Interviewer: The target is the ribosomal processing cysteine protease Prp from Bacillota: MIKIKIVRNSEQSMVEFSVTGHANTGPHGQDIVCAGISALTQTAVLGLDRHLGTKIHLDIASGNLKMCLLDNPDPLTDAVLETMLIGLTEIAKINPQSVRISEHRR

The starting binder is a nanobody: EVQLVESGGGVVQPGGSLRLSCAASGFTLSRSFNYWYRQAAGIERELIASIMQSGTTDYVDSVKGRFTISRDNSENTMYLQMNSLRAEDTGLYYCAAIKLDFSSPFGFVAYWGQGTLVTVSS

Predicted structure:
Amino acid sequence: MIKIKIVRNSEQSMVEFSVTGHANTGPHGQDIVCAGISALTQTAVLGLDRHLGTKIHLDIASGNLKMCLLDNPDPLTDAVLETMLIGLTEIAKINPQSVRISEHRR
Amino acid sequence: EVQLVESGGGVVQPGGSLRLSCAASGFTLSRSFNYWYRQAAGIERELIASIMQSGTTDYVDSVKGRFTISRDNSENTMYLQMNSLRAEDTGLYYCAAIKLDFSSPFGFVAYWGQGTLVTVSS
């Protein structure tokens, strides 16, 4: 089970996300799910850094990825992160037994 | 083989300066996200400075204005210039890099150096 956690601030902007867990060593289709999640999260991180120059913190602990904004969110960071979430949501809809998305405040 | 090797630690008096180096081999440092951490005895490792692929930098409040992170891409090396050193800056200083890795389930991998000791004492 891959778990995706979204953290929003009091203004409902995404300020953090994390990806935890591992896909099972099961059928071939689960490798495609991991690849899709990786592509979306990598693109979001690179968009925040390379394109926007946003200050971010990345943490990788025990195979878990966490990204936190170090600047206040704005409409451009919202566009990058919400586009990522749209893609992750479509992957979760197709793979409800393998991917779970949860939202949290603060 | 991927390696990060710190150097430049030593003993210095309060108010003094040191420059730490972190030489990377096996990957291109500017295509990763780069960090300095420090650890005092009995305390958790603390992030103190970062430099992103874009060159954007950030610092923990306790070192702002005193420490400067930089990267020399031609030498594949990053630096931490530490000025106005205080006794509380004493600790083991680590460099770290988070690199894209498309074979990883989450697309990133972290590498750490072994640490270099900084002692600030009168």

Where do they meet?

Designer: The site spans target helices bearing Gln42, Val45, Asp49 and Arg50, and strands bearing Val19, His57, Leu58 and Ile60. The binder's CDR1 loop sits against Leu58, CDR2 gathers around Asp49, and CDR3 covers Gln42 and nearby hydrophobic residues. Numbering is sequential along each chain, without an antibody scheme. Every structure and outcome here is predicted, and none comes from a binding measurement.

Interviewer: The starting design is our baseline. What do the binder replacements F33V, M52Y and F102Q do?

Designer: The design ranks far lower, with no reliable pose. Binder Phe33 normally covers target Val45, Asp49 and Leu58, while Met52 meets Asp49 and Phe102 meets Gln42. Valine may underfill that first patch, but any of the replacements could be responsible.

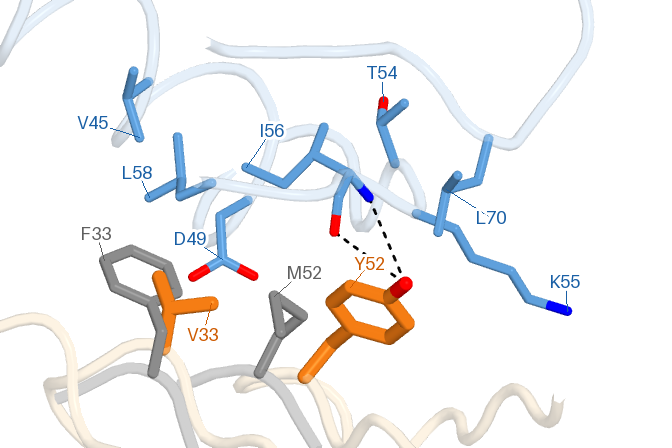
M52Y and F33V near target Val45, Asp49 and Leu58, with old side chains gray, new ones orange and target residues blue. The close-ups each come from a single predicted structure, whose polar contacts are dashed; some don't hold up in repeat predictions, and the text doesn't count them.

Interviewer: What about D58N, I98V and K99R?

Designer: It ranks about the same. Binder Asn58 trades a salt bridge with target Lys55 for a hydrogen bond to His57. The shorter Val98 keeps target Ile60 but loses Leu58, and position 99 makes no lasting contact either way. The salt bridge seems dispensable.

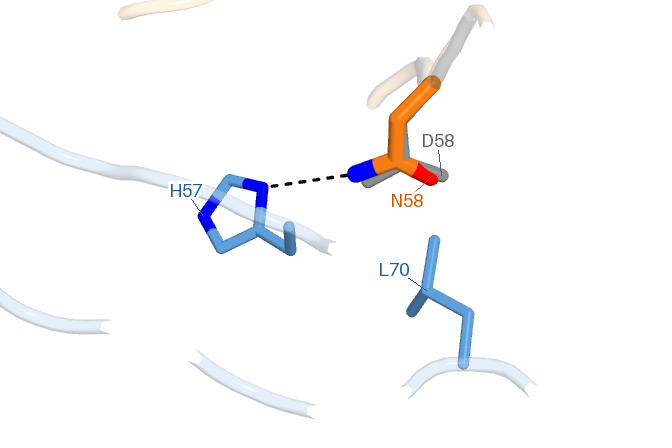
D58N near target His57 and Leu70, with the old binder overlaid on the new pose.

Interviewer: And Q53Y with S54K?

Designer: That ranks far worse and yields no dependable pose. In the baseline, both backbones hydrogen-bond to target Asp49, the serine hydroxyl adds another bond, and the glutamine reaches target Arg50. Lysine's complementary charge may be a poor substitute for that close fit.

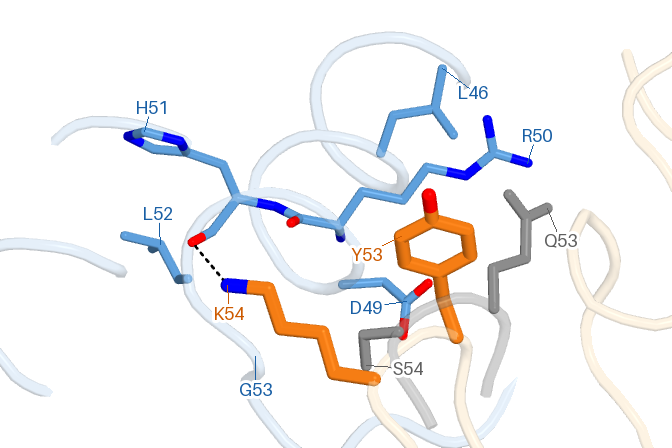
S54K and Q53Y near target Asp49 and Arg50.

Interviewer: How do D58Y and F106N fare?

Designer: The design ranks higher and becomes the baseline. Binder Tyr58 lies against target His57, giving up the salt bridge, and binder Met52 gains target Leu58. Asn106 only grazes the surface, whereas phenylalanine rests on target Val19 and Thr20. These contacts don't clearly explain the gain.

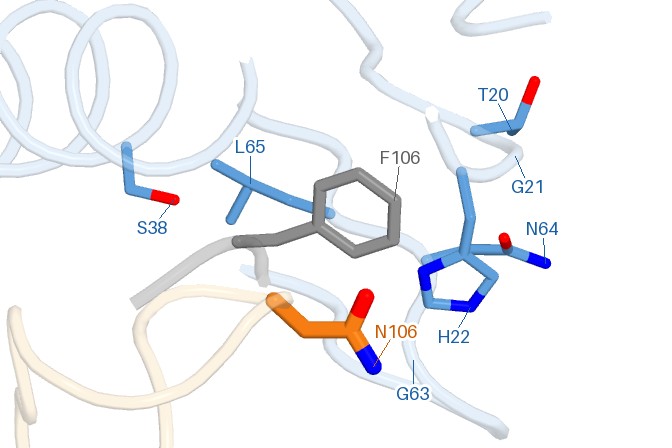
F106N near target Thr20, His22 and Gly63.

Interviewer: What happens with F33K, P105E and N106H?

Designer: It is far inferior by the score, and its placement is uncertain. Binder Pro105 and Asn106 have little contact to lose, so suspicion falls on Lys33, which puts a charge where a ring covers the hydrophobic target residues Val45 and Leu58.

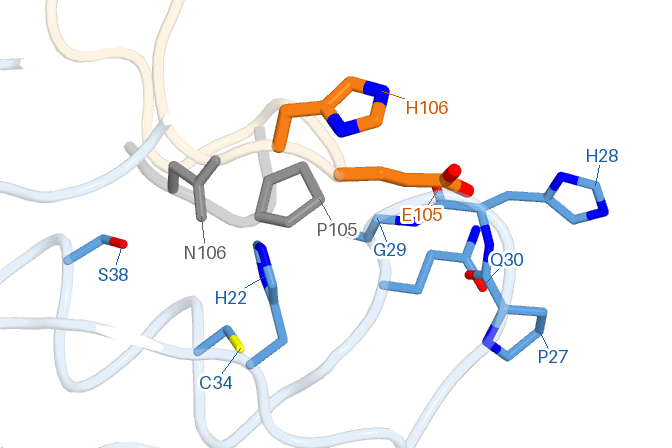
N106H and P105E near target His22 and Cys34, with the variant overlaid on the earlier pose.

Interviewer: And M52L, T56V and Y58D?

Designer: The ranking hardly moves, so the baseline stays. Binder Leu52 keeps target Ile56 and Leu58 and adds Asp49. Val56 meets target Lys55 as threonine does, and Asp58 hydrogen-bonds to target His57 instead of lying against it. These look like even exchanges.

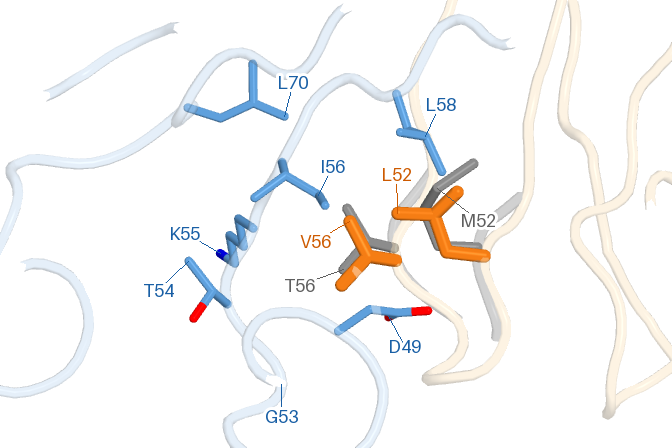
M52L and T56V near target Asp49, Lys55 and Ile56.

Interviewer: What about F33N and L100N?

Designer: This ranks lower. Binder Asn33 loses target Val45 and scarcely reaches Leu58, while Asn100 keeps target Leu46 and hydrogen-bonds to Gln42. CDR2 also loses its backbone bonds to target Asp49. New framework contacts apparently cannot compensate.

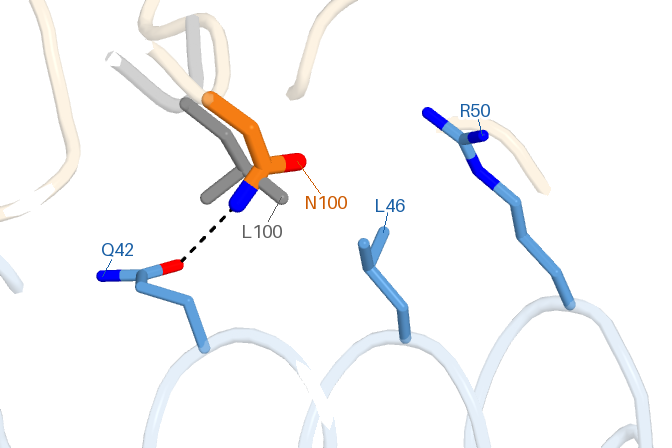
L100N near target Gln42, Leu46 and Arg50.

Interviewer: How about F33V, S50R and Y58F?

Designer: They rank much worse, with no trustworthy pose. The ring over target Val45 and Leu58 is gone again. Beside target His57, tyrosine loses its hydroxyl and a small serine becomes a bulky arginine, so crowding may contribute too.

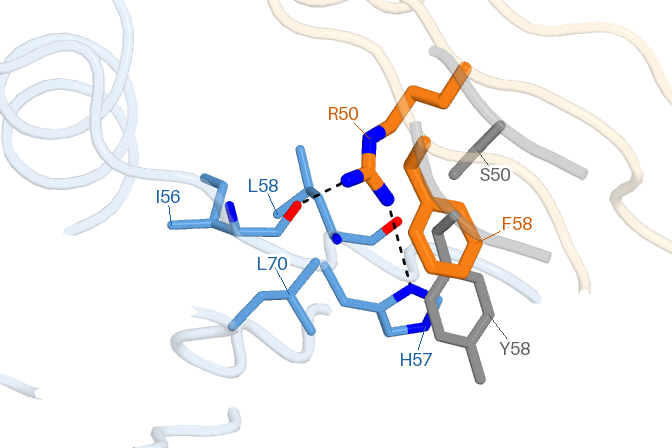
Y58F and S50R near target His57 and Leu70.

Interviewer: What comes of Y35I, D101W and N106S?

Designer: The design is inferior by the score. Binder Ile35 cannot make tyrosine's hydrogen bond to the backbone of target Leu58. Trp101 remains peripheral, while Ser106 gains target Val19, Leu65 and Thr41. Losing the tyrosine plausibly outweighs those additions.

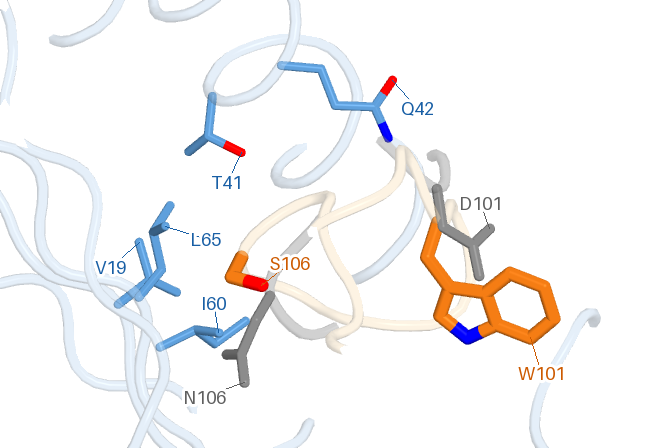
N106S and D101W near target Val19, Thr41 and Gln42, with the old binder overlaid on the new pose.

Interviewer: And F33Y, Y35D and P105L?

Designer: It ranks worse. Binder Tyr33 preserves the ring's packing and hydrogen-bonds to target Asp49, and Leu105 reaches target Asp31. Asp35, however, has no stable contact, which again points to the missing bond with target Leu58.

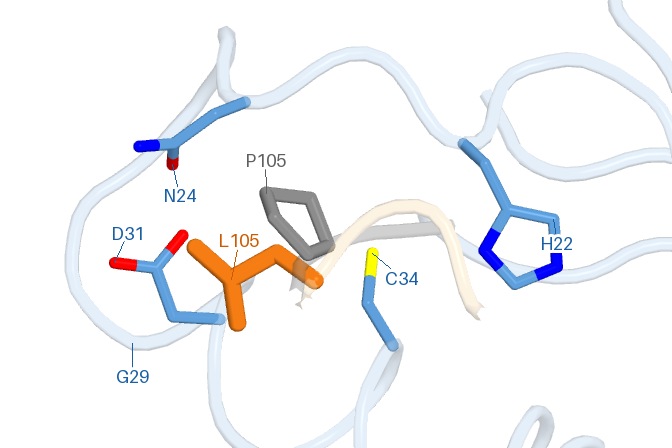
P105L near target His22, Asp31 and Cys34.

Interviewer: What do M52L, Q53I and F102G give?

Designer: A design that ranks better, so all three carry forward. The pose shifts, and binder Leu52 meets target Asp49 instead of Ile56 and Leu58. Ile53 keeps the backbone bond to Asp49 and replaces a hydrogen bond to target Arg50 with packing, which arginine's long carbon stem can accommodate. Gly102 sheds the ring's packing on target Ser38, Ala39 and Gln42. No single replacement can take the credit.

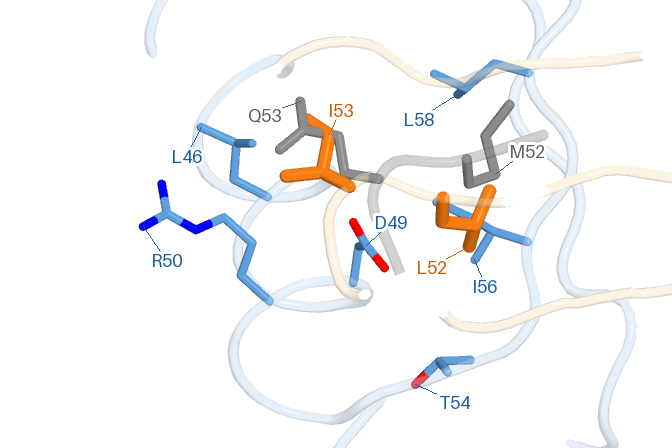
Q53I and M52L near target Asp49, Arg50 and Ile56.

Interviewer: What about I53Y, Y58F and D101L?

Designer: It ranks level with the baseline and isn't kept. Binder Tyr53 preserves isoleucine's contacts, the ring at 58 moves from target Leu70 to His57, and Leu101 adds packing on target Gln42 and Leu46. The pose shifts, with gains and losses elsewhere. Tolerance of Tyr53 here suggests that S54K is the greater problem in their earlier pairing.

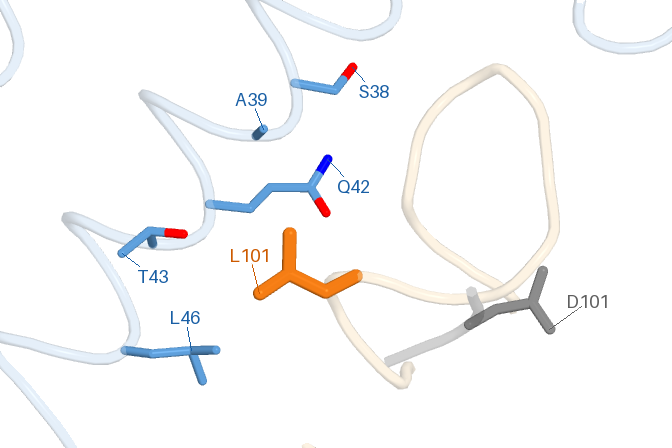
D101L near target Gln42 and Leu46, with the old binder overlaid on the new pose.

Interviewer: And F33H, N106Y and F108H?

Designer: That ranks far lower. In a shifted pose, binder His33 retains only target Leu58, and Tyr106 loses the hold that asparagine now has on target Val19, Thr41, Gly63 and Leu65. His108 loses all of phenylalanine's packing, including target Val45, Leu58 and Ile60. Histidine is probably too polar for this surface.

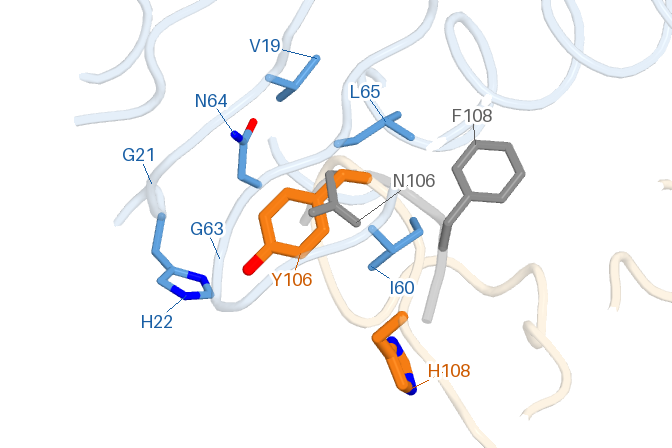
N106Y and F108H near target Val19, Ile60 and Leu65.

Interviewer: How do Y35T and S104H do?

Designer: They rank lower. Binder Thr35 loses both target His57 and the bond to Leu58, while His104, like serine, only skims the target. Threonine has a hydroxyl, but presumably lacks the reach to deliver it.

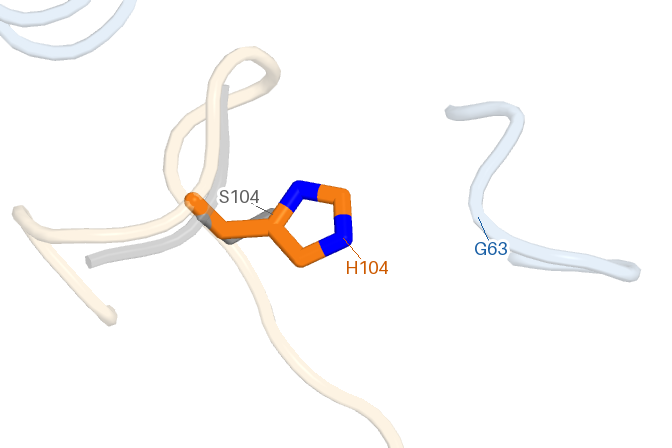
S104H near target Gly63.

Interviewer: What about L52H, P105E and N106D?

Designer: By the score, it is inferior. Binder His52 hydrogen-bonds to target Asp49, but the backbone bonds from binder Ile53 and Ser54 disappear. Glu105 trades packing on target His22 and Cys34 for a backbone bond to Ser38. Asp106 bonds to target His22 but leaves Val19 and Leu65. The new polar contacts seem to displace more useful ones.

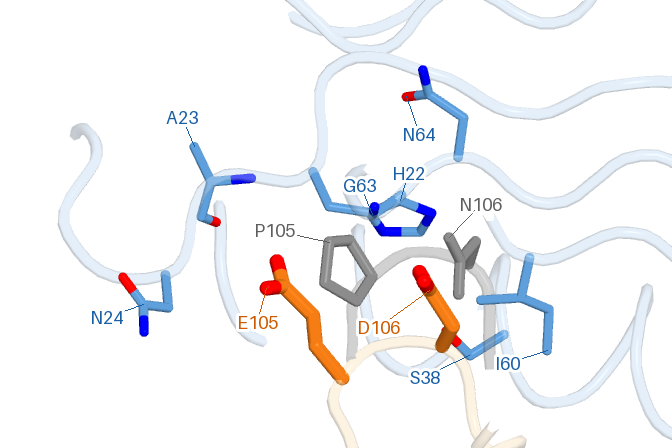
N106D and P105E near target His22, Ser38 and Gly63.

Interviewer: And L52I, I53F and Y58T?

Designer: The design ranks far worse. The baseline residues touch target Asp49, Arg50 and Leu70 respectively, but the variant has no reliable pose to compare. Isoleucine's branching near the backbone might disturb CDR2, though the cause is unresolved.

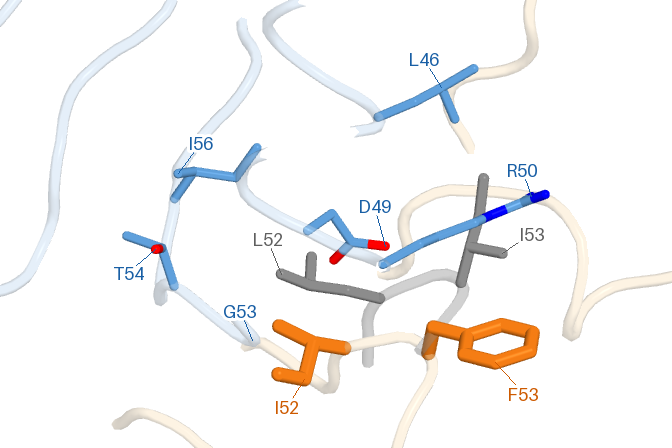
I53F and L52I near target Asp49 and Arg50.

Interviewer: What happens with T28A, S32A and N106W?

Designer: It is superior by the score and becomes the baseline. Binder Trp106 keeps target Val19, Leu65 and the hydrogen bond to the Gly63 backbone. It drops the Thr41 bond but reaches target Ile2, Cys34 and Ile37. Its large ring offers hydrophobic surface along with an NH donor, which likely outweighs CDR3's lost backbone bonds to target Gln42. Binder positions 28 and 32 make no lasting contact before or after, although the alanines could help indirectly.

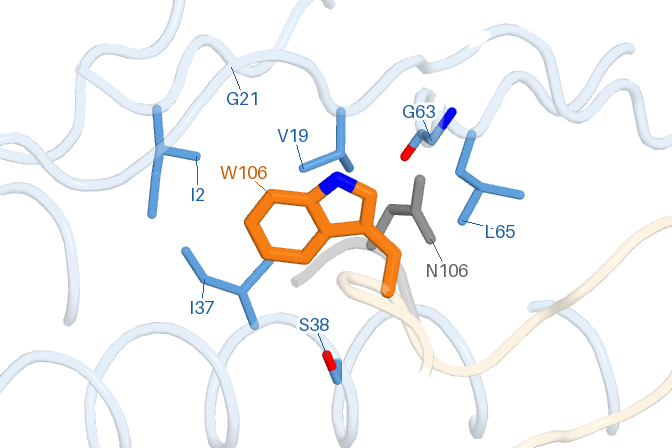
N106W near target Ile2, Val19, Ile37, Gly63 and Leu65.

Interviewer: How about I53E and S54Y?

Designer: That ranks lower. Binder Glu53 forms a salt bridge with target Arg50 but brings its negative charge close to Asp49. Tyr54 leans on Arg50, and both positions lose their hydrogen bonds to Asp49. Repulsion and lost bonds probably cost more than the bridge supplies.

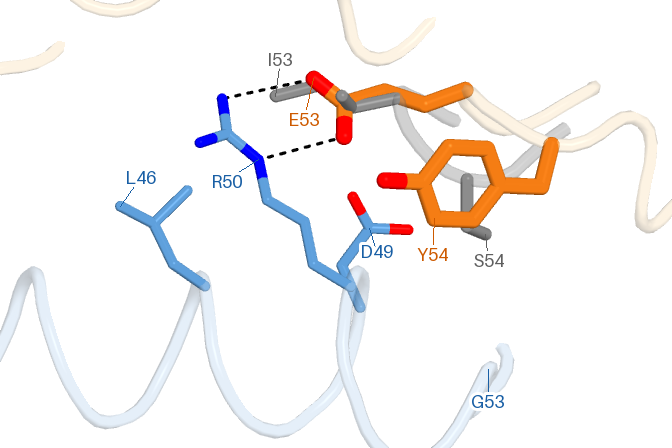
I53E and S54Y near target Asp49 and Arg50.

Interviewer: And Y35L, T56S and G107E?

Designer: It ranks much lower, and the pose moves. Binder Leu35 loses the hydrogen bonds to the backbone of target Ile56 and Leu58. Ser56 gives up threonine's bond to target Gly53 and its packing on Lys55. Glu107 merely brushes target Gln42, and replacing glycine may also restrict the loop.

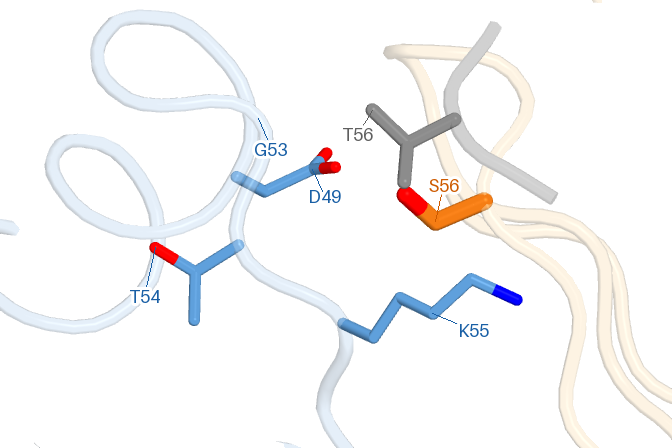
T56S near target Gly53, Thr54 and Lys55.

Interviewer: Which design is best overall?

Designer: The one carrying T28A, S32A, M52L, Q53I, D58Y, F102G and F106W, the last by way of asparagine. It ranks far higher than the start and has a confidently predicted interface: EVQLVESGGGVVQPGGSLRLSCAASGFALSRAFNYWYRQAAGIERELIASILISGTTYYVDSVKGRFTISRDNSENTMYLQMNSLRAEDTGLYYCAAIKLDGSSPWGFVAYWGQGTLVTVSS

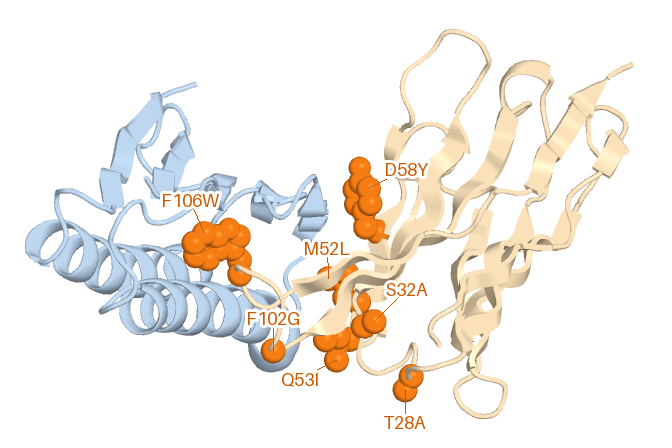
The whole final complex, with the target pale blue, the binder pale orange and side chains that differ from the start as orange spheres.

Interviewer: So what does this target want from a binder?

Designer: Since the replacements come in groups, the preferences are inferred. The predictions favor binder Phe33 and Phe108 over target Val45 and Leu58, flanked by binder Ile98 and Leu100. They favor Trp106 in the hydrophobic patch around target Val19 and Ile37, and Tyr35, whose long side chain carries a hydroxyl to the target strand's backbone.

In CDR2, they favor Leu52, Ile53 and a small Ser54, arranged so that backbone and hydroxyl hydrogen-bond to target Asp49, with binder Thr56 against target Lys55. Binder position 58 is more forgiving, accepting aspartate, asparagine, tyrosine or phenylalanine.

The things to avoid are small or polar residues in place of the two phenylalanines, shorter side chains at 35, bulk at 54, and negative charge beside target Asp49.